Q: How does a nanobody grip a helical surface where greasy side chains lie among charged ones? The target is a bacterial system killer suppression protein.

Target sequence: MDINFATQKLTKIFNSEKLLRKEYGSENVRIIIRRMMVLRAAPTLEDVSHRPPERRHELKRARKGKFTVDLKQPYRLIFKPNHKPLPKKDDGGIDIKRVTAITILGVEDYH

Starting nanobody: DVQLQASGGGSVQAGGSLRLSCVASQNIFNTDILGWYRQVPGSQRERVALIYKDNSVYAGSVEGRFTISRDNAKNSIYLQMNNLKPEDSAVYYCRAGYNGDYWGQGTQVTVSS

The two are predicted to dock like this:
């Protein structure tokens, strides 16, 4: 998929393994690199597995429309579709079969 | 511009091995993410393995049994499949996706119990 970043700071960090290591630690850097490989190589968001190790999930409630993949627990990589308009199914949910571009929002701690 | 030719599929008994090959028409360098996908008719295609520089990624269902490799001199990637199971039966596609979306024509793998 086509990937951009929500901020210039994220763009700089994610384009440097050294900055990734400084920001997120050595273990998460290795996992982030592998998740970014999967995200870049996937033709659509549907091609990103909901099973281990990625465990792609859509967030709920106020964060609906944002997605995560697992890093080292409890950390997750958060992103959203980058389409205008957003591809929708007949029920109004996001059609992940037609998501071909995403924006990385960052890394978050989920307990 | 990049054409990918997949080969090495066939029929094998459970516990057997196969080696898939994919030859590119152009030099597929360290800047490309290369990989193997598989699909059973009527199901979602599954990412099997990816390779980029010194990094390899596997689906959990094949980790420890399958090995992706490349030979830049031969413009080729390979998938060594060991300890094959009936669940591994699918059409296997090679892909190059970093600088474009290029797919091989696929090669059928059939594993009998």
């Amino acid at each position: 998929m086509d990937i951009n970043f929500a901020t210039q700071k994220l763009t700089k960090i994610f384009n440097s393994e050294k900055l990734l290591r400084k920001e997120y630690g050595s273990e998460n850097v290795r996992i982030i690199i592998r998740r970014m490989m999967v995200l870049r190589a996937a033709p659509t968001l549907e091609d990103v597995s909901h099973r281990p190790p990625e465990r792609r999930h859509e967030l709920k409630r106020a964060r609906k429309g944002k997605f995560t993949v697992d890093l080292k627990q409890p950390y997750r990589l958060i992103f959203k579709p980058n389409h205008k308009p957003l591809p929708k199914k007949d029920d109004g949910g996001i059609d992940i079969k037609r998501v071909t571009a995403i924006t990385i929002l960052g890394v978050e701690d989920y307990h | 511009d990049v054409q990918l030719q997949a080969s090495g599929g066939g029929s094998v008994q459970a516990g057997g091995s196969l080696r898939l090959s994919c030859v590119a028409s152009q030099n597929i360098f360290n800047t490309d993410i290369l990989g193997w996908y598989r699909q059973v008719p009527g199901s979602q295609r599954e990412r099997v393995a990816l390779i980029y520089k010194d990094n390899s990624v596997y689906a959990g269902s094949v980790e420890g049994r399958f090995t992706i490799s490349r030979d830049n001199a031969k413009n080729s990637i390979y998938l060594q499949m060991n300890n094959l199971k009936p669940e591994d039966s699918a059409v296997y596609y090679c892909r190059a996706g970093y600088n474009g979306d290029y797919w091989g024509q696929g090669t059928q793998v059939t594993v009998s119990s």

A: It has to cover the nonpolar atoms while leaving the charges with water or a partner. Every structure and every effect on binding here is a model's prediction, with no assay behind it. Residues are numbered sequentially along each chain, not by an antibody scheme. The starting design is our baseline, the best so far, and it has no reliable pose on the target.

Q: What does Ile33→Leu do in the binder's CDR1?

A: Predicted affinity is lower. The mutation only moves a branch in the side chain, and since neither version docks convincingly, no contact explains the difference.

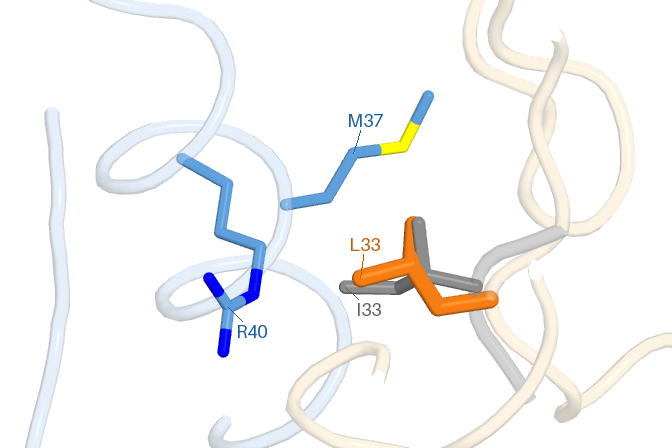
Binder Ile33→Leu near target Met37 and Arg40, with the old side chain gray, the new one orange and target residues blue. Throughout, dashed lines are the polar contacts of just the one model drawn; some don't hold up in repeat predictions, and the text doesn't count them.

Q: And Leu50→Ser, Ile51→Trp and Tyr52→Lys together in CDR2?

A: This design also has lower predicted affinity. Size, polarity and charge all change at once, and the pose remains uncertain, so no single mutation can be blamed.

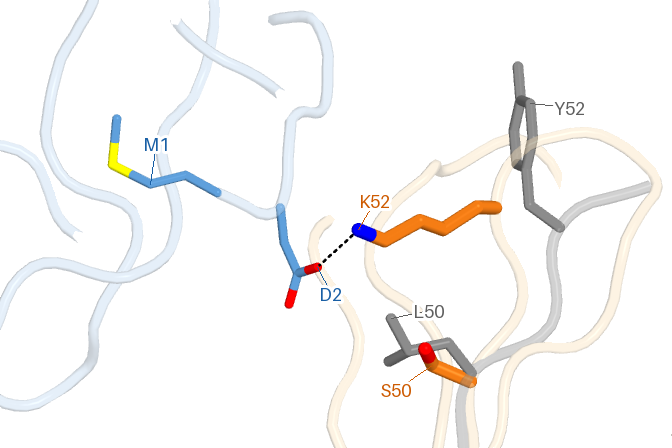
Binder Leu50→Ser and Tyr52→Lys, with target Met1 and Asp2.

Q: What about Arg95→Met in CDR3?

A: The prediction is again for lower affinity. Methionine keeps a long chain but drops the charge and the hydrogen-bond donors. Without a dependable pose, it is unclear whether that is the cause.

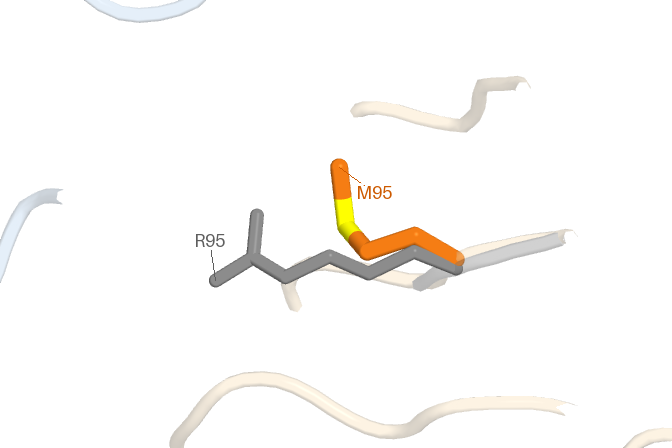
Binder Arg95→Met, with no target residue close enough to draw.

Q: How does Gly97→Ile fare in the same loop?

A: Predicted affinity is far higher. The nanobody now takes a confident pose, with its Ile97 resting against target Ala41. Glycine has no side chain to offer, whereas isoleucine can cover alanine's methyl group and may also stiffen the loop. This design becomes the baseline.

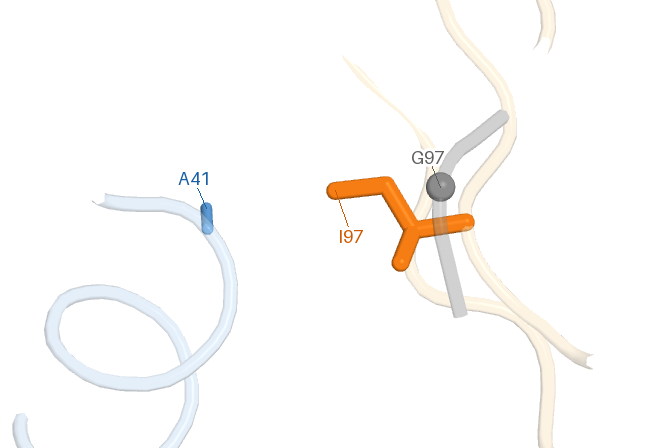
Binder Gly97→Ile beside target Ala41.

Q: What happens with Leu50→Met in CDR2?

A: It gives much lower predicted affinity. In the baseline, binder Leu50 sits against target Met37 and Ala41; with methionine, the complex has no trustworthy pose. Both residues are hydrophobic, so leucine's compact, branched shape is probably what suits this spot.

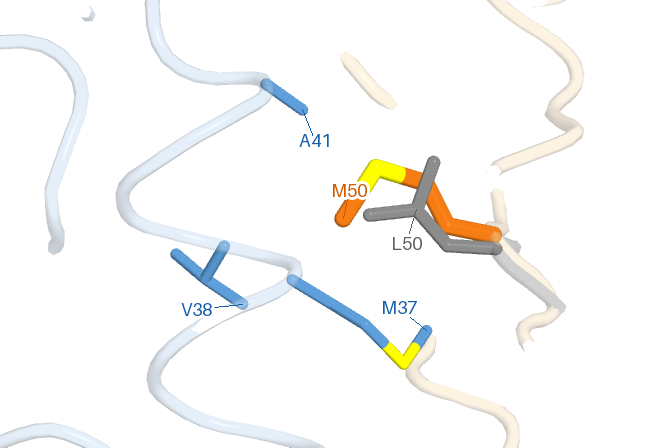
Binder Leu50→Met with target Met37, Val38 and Ala41.

Q: And Ser56→Thr, also in CDR2?

A: Predicted affinity is higher, and Thr56 joins the baseline. The mutation adds a methyl group, but both residues only graze target Arg34, so the contacts do not account for the gain.

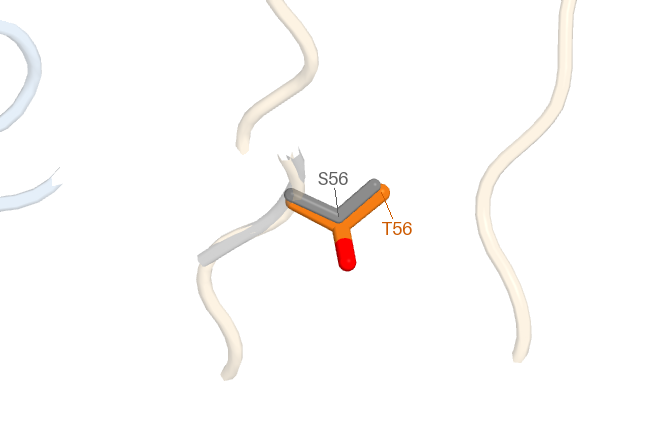
Binder Ser56→Thr, with no target residue near enough to show.

Q: What comes of Tyr52→Ile?

A: The modelled affinity is lower. Binder Tyr52 lies against target Ile33 and Met37. With isoleucine the nanobody docks differently, and residue 52 merely brushes target Ala42, Pro43 and Asp47. A short, branched side chain may be unable to hold the earlier arrangement, though the shift in pose makes that uncertain.

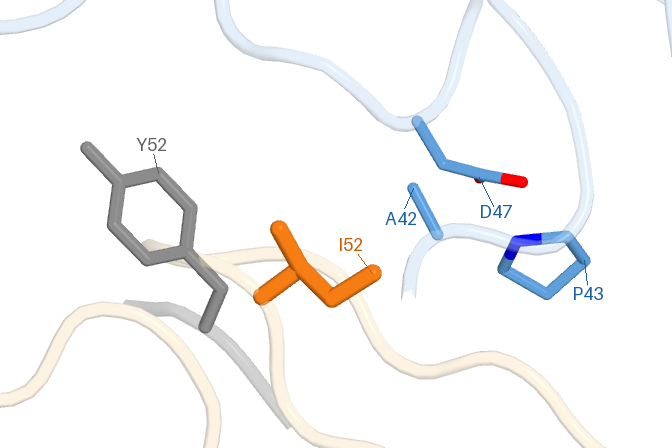
Binder Tyr52→Ile with target Ala42, Pro43 and Asp47.

Q: Suppose Val57→Ala in CDR2 comes with Arg95→Lys and Ile97→Thr in CDR3?

A: Predicted affinity ends up far lower. Binder Val57 nestles against target Arg34, Met37 and Val38, while alanine only skims the last two. Thr97 hardly reaches target Ala41, and binder Tyr52 loses target Ile33. Lys95 keeps arginine's hydrogen bond to the backbone of target Ala41 and adds contact with target Pro43.

The binder's framework also gains contacts: Gln44 meets target Glu46, and Arg45 and Arg47 form salt bridges with target Asp47 and Glu54, respectively. These apparently cannot repay the lost nonpolar packing, although the three mutations cannot be judged separately.

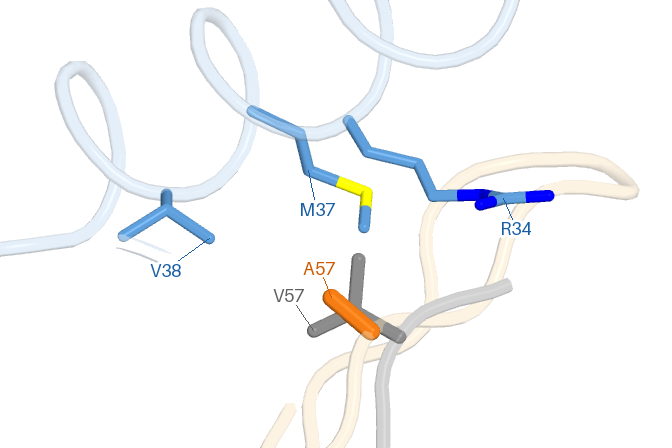
Binder Val57→Ala with target Arg34, Met37 and Val38.

Q: How about Tyr52→Gln and Asn55→Tyr in CDR2, with Asn99→Gly in CDR3?

A: The combination has higher predicted affinity and becomes the baseline. Binder Asn55 touches only target Ile33, but Tyr55 spreads over target Glu17, Arg30, Ile33 and Met37 and hydrogen-bonds to Glu17. Gln52 keeps target Met37 while giving up Ile33, and residue 99 has no lasting contact either way.

Binder Lys53 also gains a salt bridge to target Glu17, and Thr56 a backbone hydrogen bond to target Arg34. Tyrosine, with a broad ring and a polar tip, suits such a mixed surface, but this design alone cannot assign it the credit.

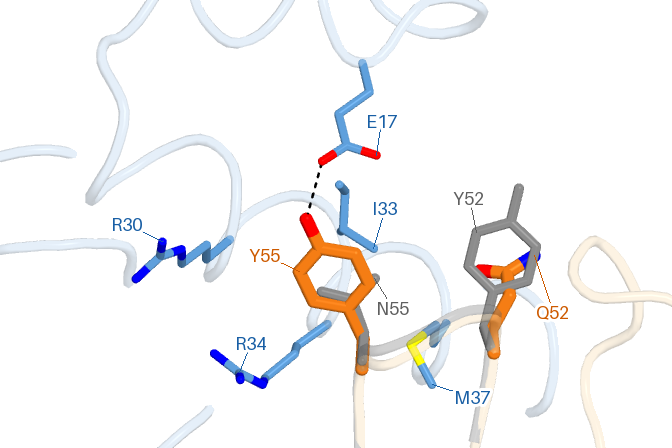
Binder Asn55→Tyr and Tyr52→Gln with target Glu17, Arg30, Ile33, Arg34 and Met37.

Q: What follows from Phe29→Ser in CDR1, Val57→Ile in CDR2 and Tyr98→Ala in CDR3?

A: Predicted affinity is higher, so all three carry forward. Binder residues 29 and 98 make no persistent target contact before or after. Ile57 keeps valine's contacts with target Arg34 and Met37 but not Val38. Binder Arg95 now presses against target Ala41, while binder Arg47 leaves target Val38. The interface may settle a little differently, but these exchanges do not clearly explain the gain.

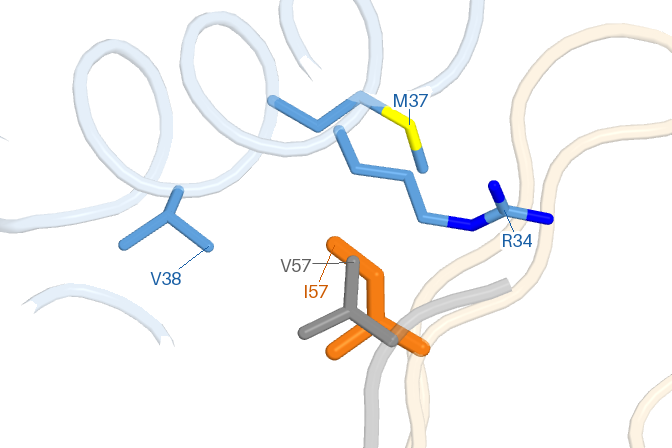
Binder Val57→Ile with target Arg34, Met37 and Val38.

Q: What is the effect of Thr56→Ala?

A: Predicted affinity is essentially unchanged, and the baseline keeps threonine. The hydrogen bond to target Arg34 survives, as suits a bond made through the backbone, although binder Ile57 loses its contact with target Met37. Threonine's side chain seems dispensable in this setting.

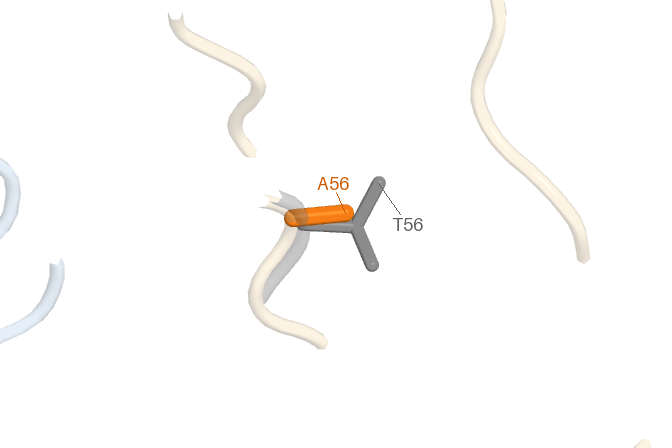
Binder Thr56→Ala, with no target residue within drawing range.

Q: And Leu50→Tyr?

A: Far lower affinity is predicted. Leucine's fit against target Met37 and Ala41 gives way to an unreliable pose. The ring may be too bulky, and since methionine also unsettles the complex, the position appears selective for shape.

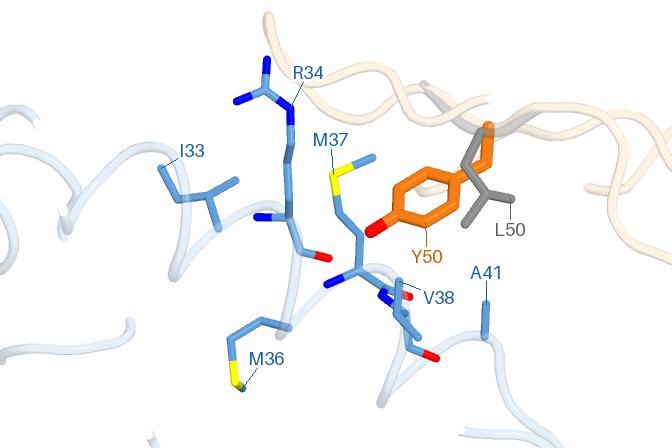
Binder Leu50→Tyr with target Ile33, Arg34, Met36, Met37, Val38 and Ala41.

Q: How does Tyr55→Lys turn out?

A: It leaves predicted affinity much lower. Lysine forms a salt bridge with target Glu17 and still touches target Ile33, but tyrosine's packing on Glu17 and Arg30 is gone. Binder Lys53 loses its own bridge to Glu17, and Thr56 its hydrogen bond to target Arg34, while binder Arg47 pairs with target Glu54. The new charge seems to replace an existing partner for Glu17 while giving up the ring's coverage.

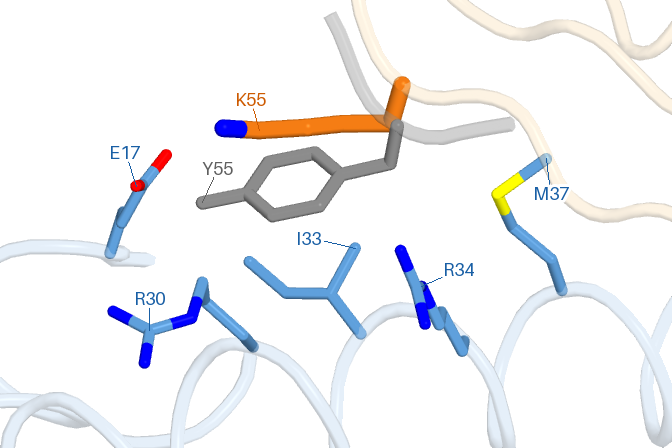
Binder Tyr55→Lys with target Glu17, Arg30, Ile33, Arg34 and Met37.

Q: What about Tyr55→Leu?

A: Predicted affinity is lower. Leucine still lies against target Arg30 and Ile33, but loses both the packing and the hydrogen bond with target Glu17. Nonpolar contact apparently does only part of tyrosine's job.

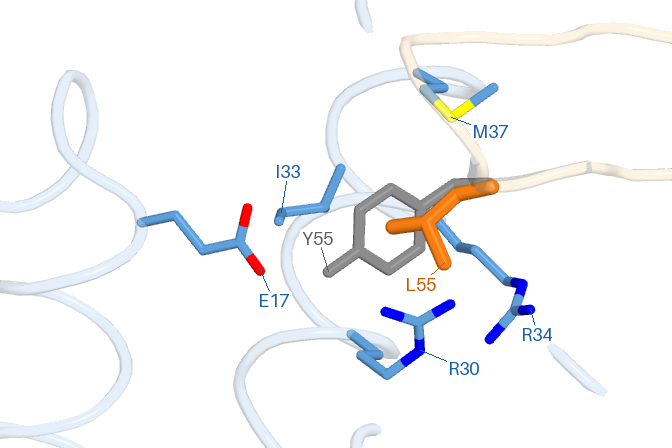
Binder Tyr55→Leu with target Glu17, Arg30, Ile33, Arg34 and Met37.

Q: What does Ile57→Phe do?

A: The design's predicted affinity is far lower. Isoleucine sits on target Arg34 and Met37, whereas phenylalanine lies against target Val38, Pro53 and Glu54. Binder Leu50 picks up target Val38 and binder Arg47 bridges to target Glu54, but Arg95 loses its packing on target Ala41. The ring probably cannot fit isoleucine's place, and the substitute contacts seem a poor trade.

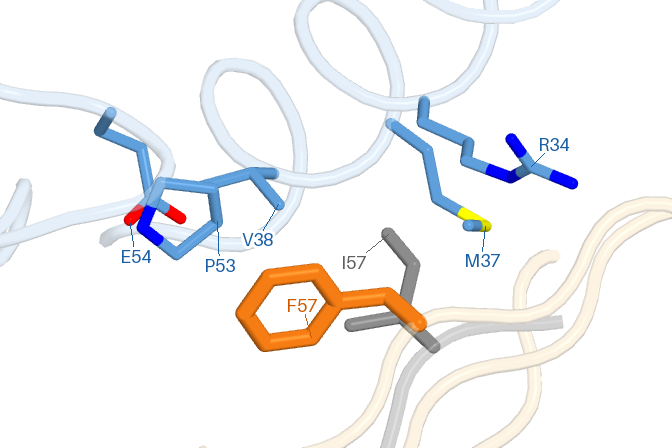
Binder Ile57→Phe with target Arg34, Met37, Val38, Pro53 and Glu54.

Q: And Ile51→Pro, Tyr55→Arg and Ile57→Asn together?

A: Much lower predicted affinity results, with no credible pose. Binder Ile51 only grazes target Met37, but proline could distort its strand. The other mutations remove tyrosine's hold on target Glu17, Arg30 and Ile33 and isoleucine's on target Arg34 and Met37. Any of the three could contribute.

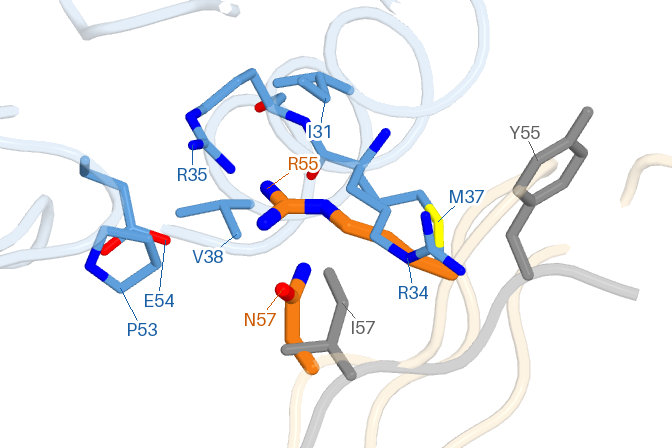
Binder Tyr55→Arg and Ile57→Asn with target Ile31, Arg34, Arg35, Met37, Val38, Pro53 and Glu54.

Q: How does Tyr55→Trp compare?

A: Predicted affinity is lower. Tryptophan covers target Glu17, Arg30 and Ile33 as tyrosine does, but makes no hydrogen bond to Glu17. Taken with leucine and lysine, this suggests the position benefits from both a ring and a well-placed hydroxyl.

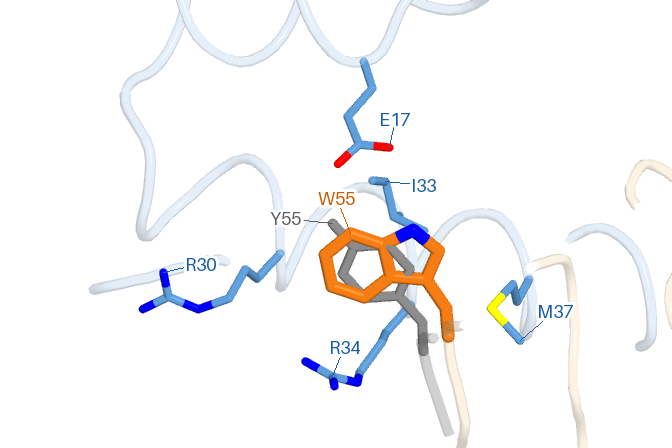
Binder Tyr55→Trp with target Glu17, Arg30, Ile33, Arg34 and Met37.

Q: Which design is best overall?

A: The one carrying Phe29→Ser, Tyr52→Gln, Asn55→Tyr, Ser56→Thr, Val57→Ile, Gly97→Ile, Tyr98→Ala and Asn99→Gly. Its predicted affinity is far higher than the starting design's, and its interface is modelled with confidence.

Final sequence: DVQLQASGGGSVQAGGSLRLSCVASQNISNTDILGWYRQVPGSQRERVALIQKDYTIYAGSVEGRFTISRDNAKNSIYLQMNNLKPEDSAVYYCRAIAGGDYWGQGTQVTVSS

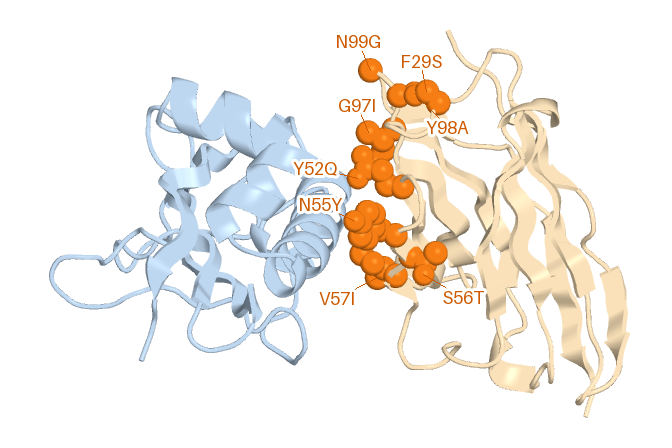
The whole final complex, with the target pale blue, the binder pale orange and side chains that differ from the start as orange spheres.

Q: So what does this target want from a binder?

A: The predictions favor branched aliphatic side chains over the helical patch around target Met37 and Ala41. Binder Leu50 covers both, Ile97 covers Ala41, and isoleucine or valine at 57 meets Arg34 and Met37. Binder Ile33 adds contact with target Met37 and Arg40, and Gln52 with Met37.

Around that patch, they favor tyrosine at binder position 55, lying across target Arg30 and Ile33 and hydrogen-bonding to Glu17, which also pairs with binder Lys53. Binder Arg95 bonds to the backbone of target Ala41. Position 56 reaches target Arg34 through its own backbone and accepts threonine or alanine.

They disfavor methionine or tyrosine at binder position 50, phenylalanine at 57, and lysine, leucine or tryptophan at 55. Above all, avoid trading close packing on the helix for salt bridges at its edge: each design that gains the bridge to target Glu54 has far lower predicted affinity.